# Side-chain choices in a minibinder against a DUF2267 protein

The target is a DUF2267 domain-containing protein. Its binding site is a mostly helical surface that mixes hydrophobic and charged side chains and extends into the C-terminal tail.

Target sequence: MQYDDFIGEVQQRAQLDSREAALSVSRATLTTLSERIDPGQAENLAAQLPDELARFLEDVDDAERFGHGEFVDRVGDREEIDGADAADAAFHARVVVDVLEEAVTGDALEDVKTQLPTDKGYEDLFEVAESDGSPA

Starting minibinder, 94 residues: SEDFKKLAKYAGRLFGLTKRQVVYAKDYLRFKLKMYMKAGLGKQAPDLLAQALMTFVVKYAGVSKEKVEATVKNMSKEQREELKRLIKIAVKNN

Folding the sequences together gives this model.
């Protein structure tokens, strides 16, 4: 998935007003993900992304062990979306992760999922995206 | 988590949400309930969650406010009671 396609999907699915907002949401989510997962896992994801997004996964520090609530709080603090609360940040992060799942192949995201504990709420961050937006 | 999935799926059928939008609604409503409970709004939570559902449908699913209002007006008594029941179950079991 190319950079413009990734950002366009995030903007459309999250109903964001601008391409800049979609980039800010994507940066906030990918940066926070890089802090939560081991550097090797982040590198494997970054290798399948355009350089403009891969840089947000290039955190060289050891993984921090925080739950999904703190993940959402960090995304909310970083995304710079006026008027957004924790539920808005959770929605934005879920959209970015869904687009990420479509952008990467193989075991890269599965390895990430095995490191994220379900007892801390992470199971809902990575639910498999449904096909093409068919009616419920 | 199953309770929010059932609620979001039912709302999705009422308002014409896609399967992807149903997943997003489930997560949005779960986080809204957490916020209400942290704020000490447990008594108001069923009404606030119903309002949050309408906000999601308009703001994030892009259904016009006029279409949402028409849908609510045209809901049968049985549909209204089922939506209220699913909201109450989601709040009770949190």
């Amino acid at each position: 998935m190319q950079y413009d396609d990734f950002i366009g999907e995030v903007q459309q699915r999250a109903q964001l007003d601008s391409r800049e907002a979609a980039l800010s949401v994507s940066r906030a989510t990918l940066t926070t993900l890089s802090e939560r997962i081991d550097p090797g896992q982040a590198e494997n994801l970054a290798a399948q992304l355009p350089d403009e997004l891969a840089r947000f996964l290039e955190d060289v520090d050891d993984a921090e062990r925080f739950g999904h609530g703190e993940f959402v709080d960090r995304v909310g603090d970083r995304e710079e979306i006026d008027g957004a609360d924790a539920a808005d940040a959770a929605f934005h992060a879920r959209v970015v992760v869904d687009v990420l799942e479509e952008a990467v192949t193989g075991d890269a995201l599965e390895d990430v999922k095995t490191q994220l504990p379900t007892d801390k709420g992470y199971e809902d961050l990575f639910e498999v995206a449904e096909s093409d937006g068919s009616p419920a | 988590s199953e309770d929010f999935k059932k609620l979001a799926k039912y709302a999705g059928r009422l308002f014409g949400l896609t399967k992807r939008q149903v997943v997003y609604a489930k997560d949005y409503l779960r986080f809204k309930l957490k916020m209400y409970m942290k704020a000490g709004l447990g008594k108001q939570a069923p009404d606030l969650l119903a309002q949050a559902l309408m906000t999601f449908v308009v703001k994030y699913a892009g259904v016009s406010k006029e279409k949402v209002e028409a849908t609510v007006k045209n809901m049968s008594k049985e549909q209204r009671e089922e939506l209220k029941r699913l909201i109450k179950i989601a709040v009770k079991n949190n």

All structures and outcomes here are computed with a structural model, so they are plausible predictions that no measurement has confirmed. Each variant is compared with the parent sequence, meaning the best design so far. Swaps always refer to the binder, and target residues are marked as such.

## Helix 2 and its neighbours

Problem: What does K59Y do in helix 3?

Solution: K59Y lowers predicted affinity. The lysine only grazes target Q15 and D88, and the tyrosine grazes Q15 alone. Elsewhere, binder D27 loses its salt bridge to target R94, while binder R20 gains one to target D98. Removing a positive charge near an aspartate may contribute to the decline. The parent sequence stays.

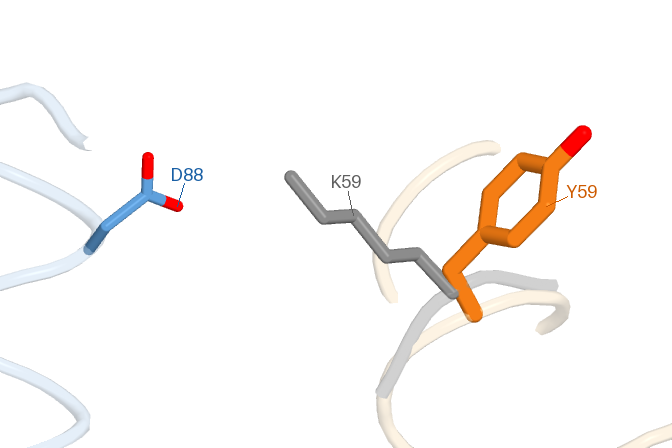
K59Y beside target D88, with the old side chain gray, the new one orange and target residues blue. Only one of the repeated predictions is pictured each time, with dashes for its possible hydrogen bonds; a bond that most other predictions lack is treated as absent in the text.

Problem: How does K19F+F31W+M35K fare in helix 2?

Solution: Predicted affinity is far lower, and the variant is dropped. In the parent sequence, K19 forms a backbone hydrogen bond with target S134, F31 rests against target H68, V72, A87 and A90, and M35 meets target D85. The variant cannot be placed reliably, and no single swap can be blamed.

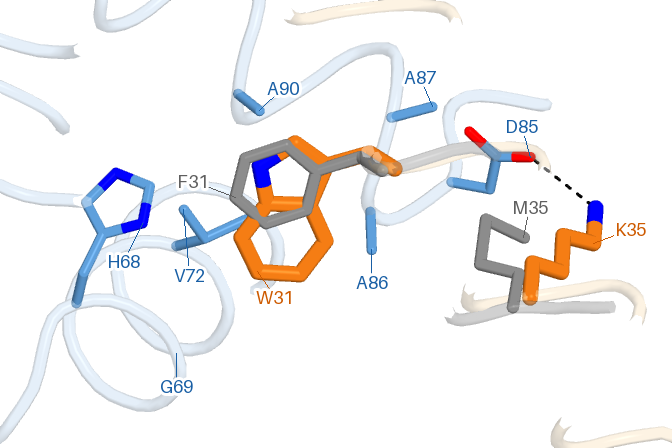
F31W and M35K near target H68, V72, D85, A87 and A90.

Problem: What follows from reversing a helix 2 charge with D27K?

Solution: D27K gives lower predicted affinity and is not kept. The aspartate pairs with target R94 but sits near the like-charged target D124. Lysine lies against D124 and hydrogen-bonds to the backbone of target E123. Binder K34 gains a salt bridge to target D124, and M35 leaves target D85. Trading the arginine's partner for another positive charge may outweigh the gains.

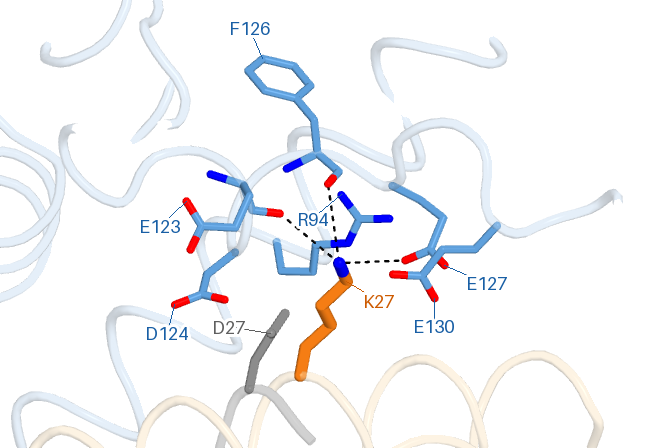
D27K among target R94, E123, D124 and E127.

Problem: Does R13N in binder helix 1 matter?

Solution: Predicted affinity is essentially unchanged. The arginine only brushes target A136, and asparagine makes no lasting contact, which suggests a peripheral position. The binder keeps R13.

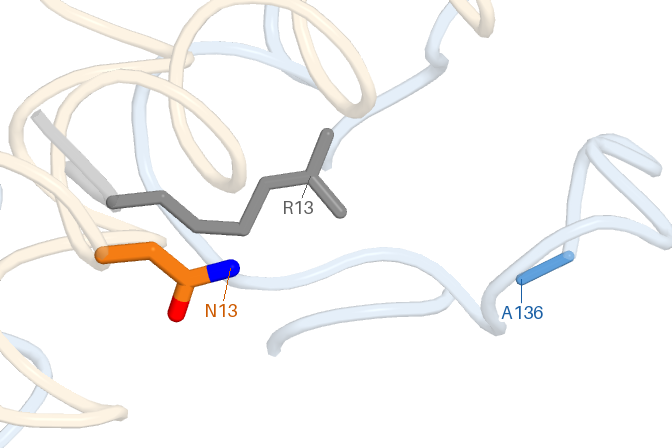
Binder R13N near target A136.

Problem: What is the effect of Y24M in helix 2?

Solution: Y24M leaves predicted affinity about level. Tyrosine lies against target F91, R94, V95 and D98, and hydrogen-bonds to D98. Methionine retains the first three, while binder R20 picks up a salt bridge to target D98. A long hydrophobic side chain seems able to do much of the ring's work. Y24 remains.

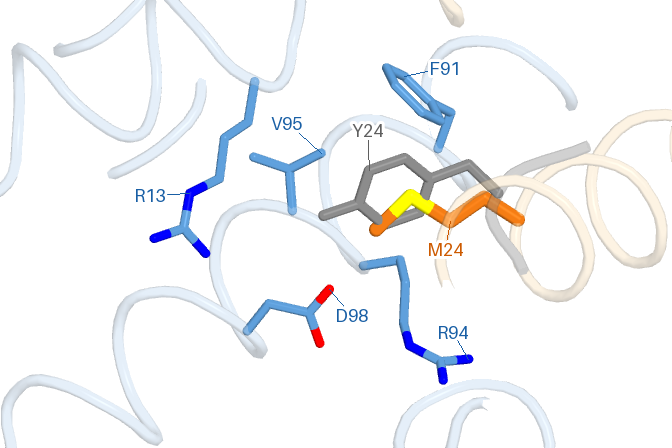
Y24M against target F91, R94, V95 and D98.

Problem: How does G12L+Y24N+R30E, spanning helices 1 and 2, compare?

Solution: Its predicted affinity is far lower, and it is discarded. No dependable pose emerges. The swaps enlarge a glycine near target A136, remove the ring lying on target F91 and V95, and turn the salt-bridge partner of target D124 into an acid. Any of these could contribute.

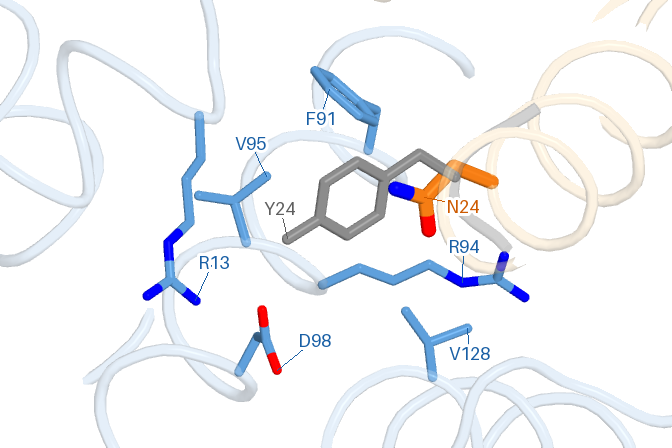
Y24N near target F91, R94, V95 and D98.

Problem: What happens with R30K in helix 2?

Solution: Predicted affinity is higher, and R30K joins the parent sequence. Both arginine and lysine form a salt bridge with target D124, so the contacts do not explain the preference.

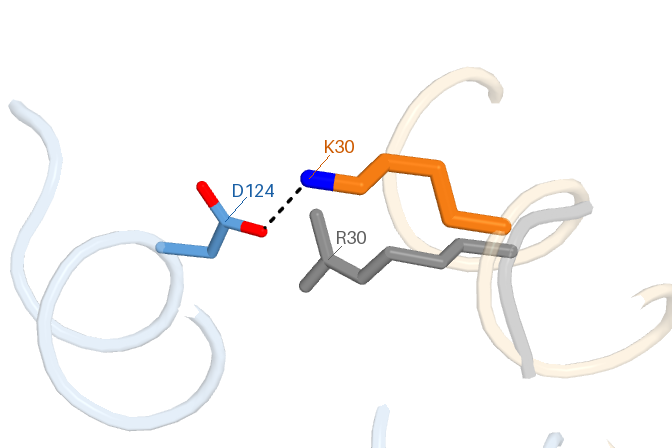
R30K beside target D124.

Problem: What comes of F31V+M35I+A61E, in helices 2 and 3?

Solution: The combination has lower predicted affinity and is set aside. V31 retains target A86 and A87 but loses H68, V72 and A90. I35 only skims target D85 and A87, where methionine sits firmly, and E61 loses a faint contact with target Q15. Binder Y28 gains target D88. Thinner hydrophobic packing is a plausible cause, although no swap is isolated.

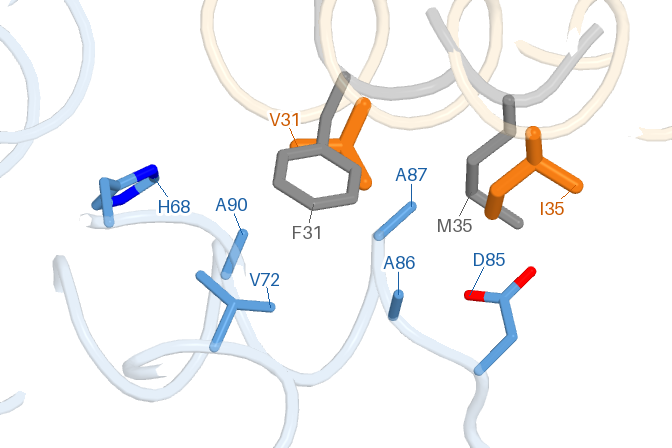
F31V and M35I facing target H68, V72, D85, A86, A87 and A90.

Problem: Where does K5Y+Y24V+Y28F, in helices 1 and 2, rank?

Solution: It ranks far lower in predicted affinity, so the parent sequence stands. There, K5 grazes target E127, Y28 touches target A87, and Y24 covers the patch around target F91. Valine may be too short for that patch, but with three swaps and no trustworthy pose this is conjecture.

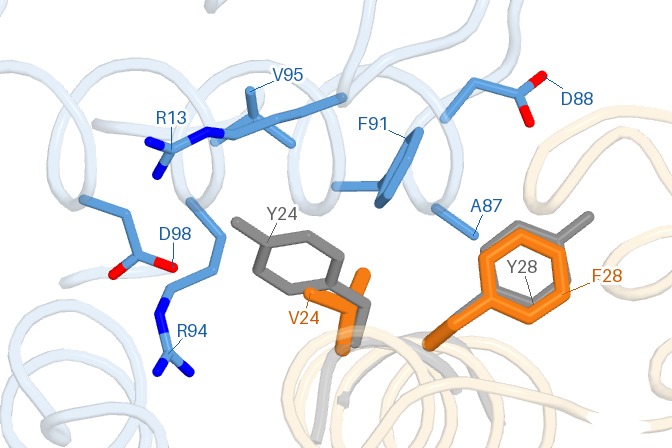
Y24V and Y28F laid onto the parent sequence's pose, near target A87, F91, R94 and D98.

## The centre of the site and the target's tail

Problem: What does D27V do in the middle of helix 2?

Solution: D27V makes predicted affinity far higher and is carried forward. Valine gives up the salt bridge to target R94 and nestles against target A90, R94 and D124. It also removes a negative charge close to target D124 and E127, so relief of repulsion and added packing probably both help. The gain comes even though binder residues 17 to 19 lose their tail contacts.

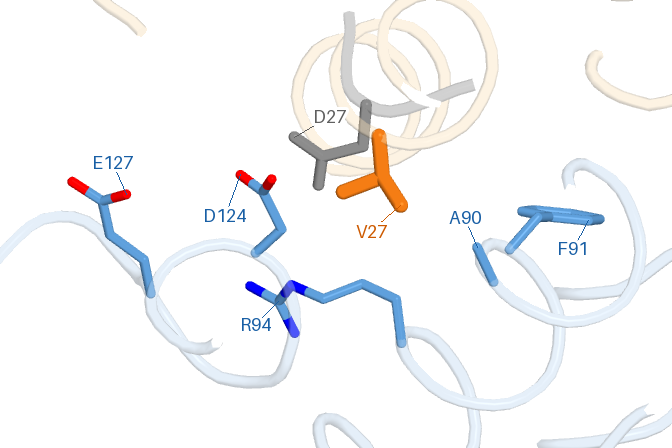
D27V among target A90, R94, D124 and E127.

Problem: How does the same position respond to V27W?

Solution: Predicted affinity is far lower, and valine stays. Tryptophan keeps the same packing partners and adds a hydrogen bond to the backbone of target A90. Binder V23 gains target A129 and K59 pairs with target D88, while M35 loses target D85. These contacts do not account for the drop, though the bulky double ring may fit with strain.

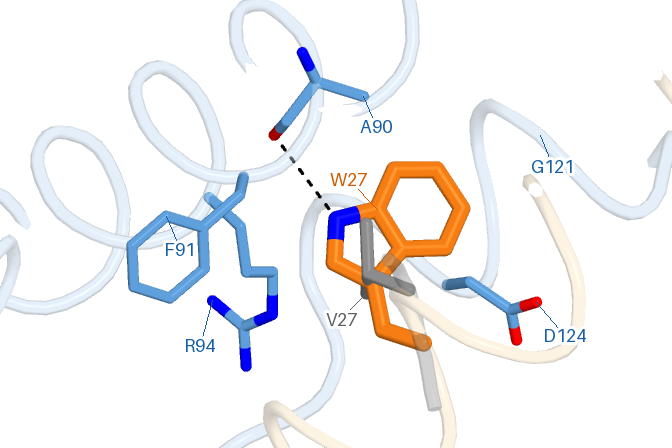
V27W among target A90, R94 and D124.

Problem: What does K19D change at the start of helix 2?

Solution: Predicted affinity hardly moves. Lysine has no stable contact in this parent sequence, and aspartate touches target A136. Charge appears to matter little here, and K19 is retained.

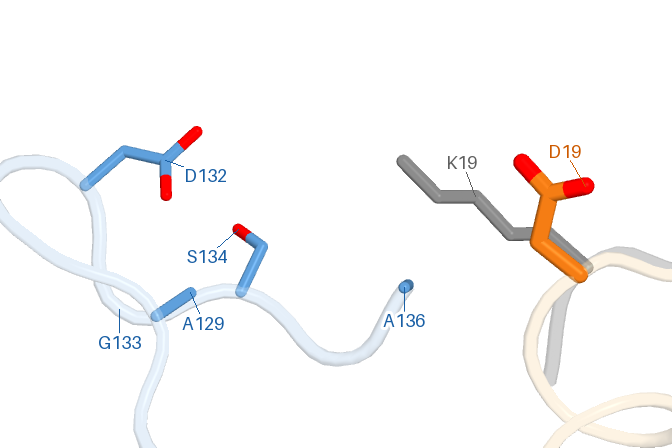
K19D near target D132, S134 and A136.

Problem: How does V27Y+Y28I+F56L, in helices 2 and 3, fare?

Solution: Predicted affinity is higher, and all three swaps enter the parent sequence. Y27 keeps valine's partners, reaches target H68 and L125, and hydrogen-bonds to H68. Position 28 moves from target A87 to A90 and F91, while position 56 lets go of F91. The binder shifts, so residues 17 to 19 regain the tail and K32 and M35 lose target D85. The shift may help accommodate a ring at position 27, but the credit belongs to the set.

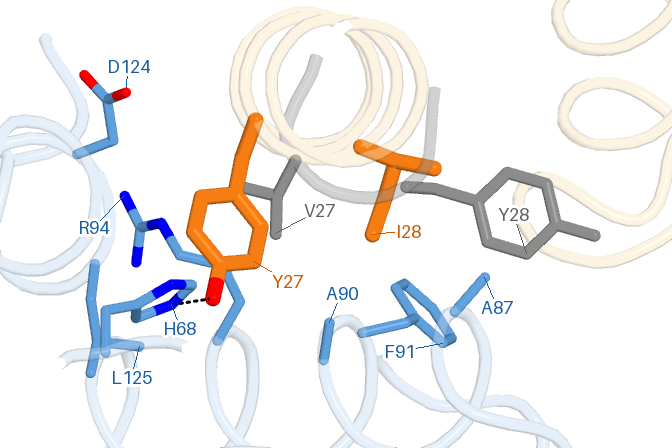
V27Y and Y28I against target H68, A90, F91, R94, D124 and L125.

Problem: What results from F4Y+F31V+K34E, in helices 1 and 2?

Solution: The result is far lower predicted affinity, and nothing is kept. Of the phenylalanine's partners, V31 holds only target A90. Position 34 trades a faint contact with target D119 for one with H68. Y4, at a previously unengaged position, hydrogen-bonds to target D124, which now pairs with binder K5 instead of K30. Both variants containing F31V decline, which suggests that the ring matters without proving it.

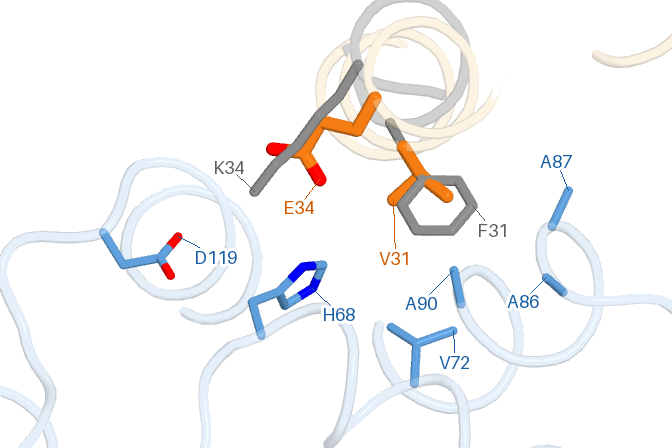
F31V and K34E near target H68, V72, A90 and D119.

## Helix 3 and the loop leading into helix 2

Problem: What is the effect of K59M in helix 3?

Solution: With K59M, predicted affinity is far lower. In this parent sequence lysine forms a salt bridge with target D88, whereas methionine merely brushes target Q15. Binder Y60 also loses its backbone hydrogen bond to target Q15. Since the two side chains are similar in size, the charge probably matters. K59 stays.

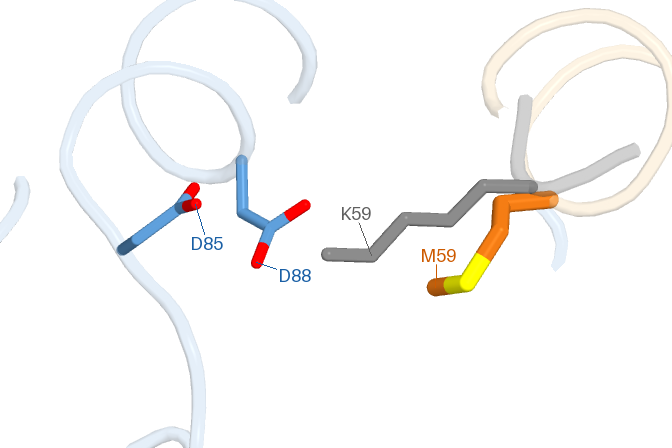
K59M near target D85 and D88.

Problem: Does the nearby swap A61T make a difference?

Solution: Predicted affinity is about the same. Alanine and threonine both graze target Q15, so the added hydroxyl apparently finds little to do. A61 remains.

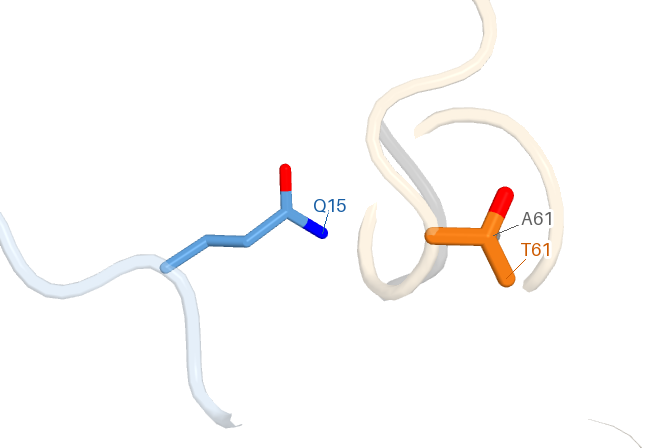
A61T beside target Q15.

Problem: How does L17F+V22S+Y27F, in the loop and helix 2, compare?

Solution: This variant is far lower in predicted affinity and is dropped. F17 preserves the backbone hydrogen bond to target A136, which position 22 still only skims. F27 lacks the tyrosine hydroxyl and loses target H68 entirely. Binder R20 also loses its salt bridge to target D98, and Y60 its bond to target Q15. The hydroxyl is a reasonable suspect, but the other swaps may share responsibility.

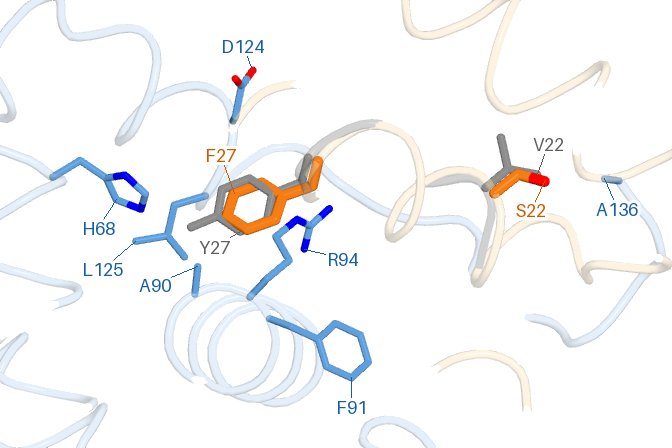
Y27F and V22S with target H68, A90, R94, D124 and A136.

Problem: What does T18F do in the loop?

Solution: T18F sends predicted affinity far lower, so threonine stays. It rests against target G133, while phenylalanine finds no steady partner. That loss alone is an incomplete explanation, because the D27V variant improves without this contact. The ring may also disturb the turn into helix 2.

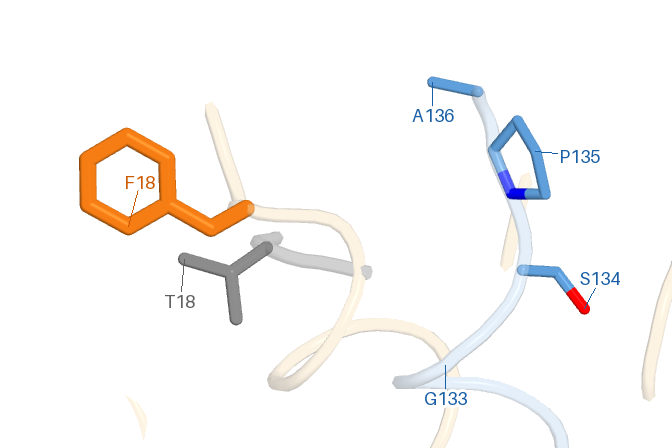
T18F beside target G133, S134, P135 and A136.

## The whole interface

The best design differs from the start by D27Y+Y28I+R30K+F56L. Its predicted affinity is far higher, and its interface is modelled with confidence.

Final sequence: SEDFKKLAKYAGRLFGLTKRQVVYAKYILKFKLKMYMKAGLGKQAPDLLAQALMTLVVKYAGVSKEKVEATVKNMSKEQREELKRLIKIAVKNN

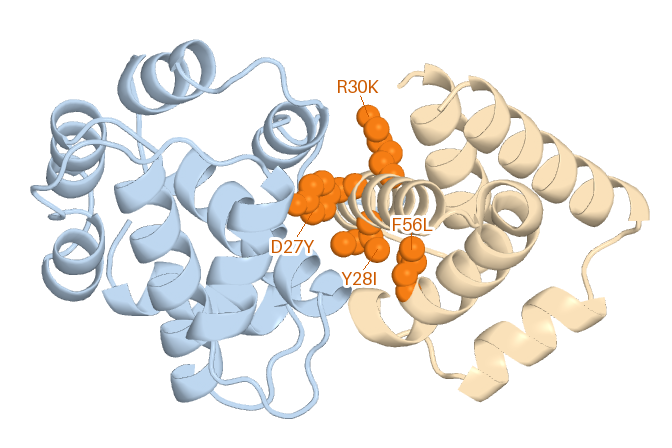
The final complex, with the target pale blue, the binder pale orange and side chains that differ from the start as orange spheres.

The predictions favor a hydrophobic face on binder helix 2. It offers tyrosine or methionine at position 24 to target F91 and V95, and phenylalanine at 31 to target H68, V72 and the neighbouring alanines. Position 27 suits valine or, together with I28 and L56, a tyrosine that reaches target H68.

Around that face, the favored design meets the target's acids with positive charges: binder R20 with target D98 and E102, K26 with target E127, K30 with target D124, and K59 with target D88. Binder Y60 engages target Q15, D88 and F91, while T18 and the adjacent backbone hold the tail.

The predictions argue against aspartate, lysine or tryptophan at position 27, an uncharged residue at 59, and phenylalanine at 18. Short side chains at 24 and 31 also look best avoided, although that evidence comes only from combined swaps.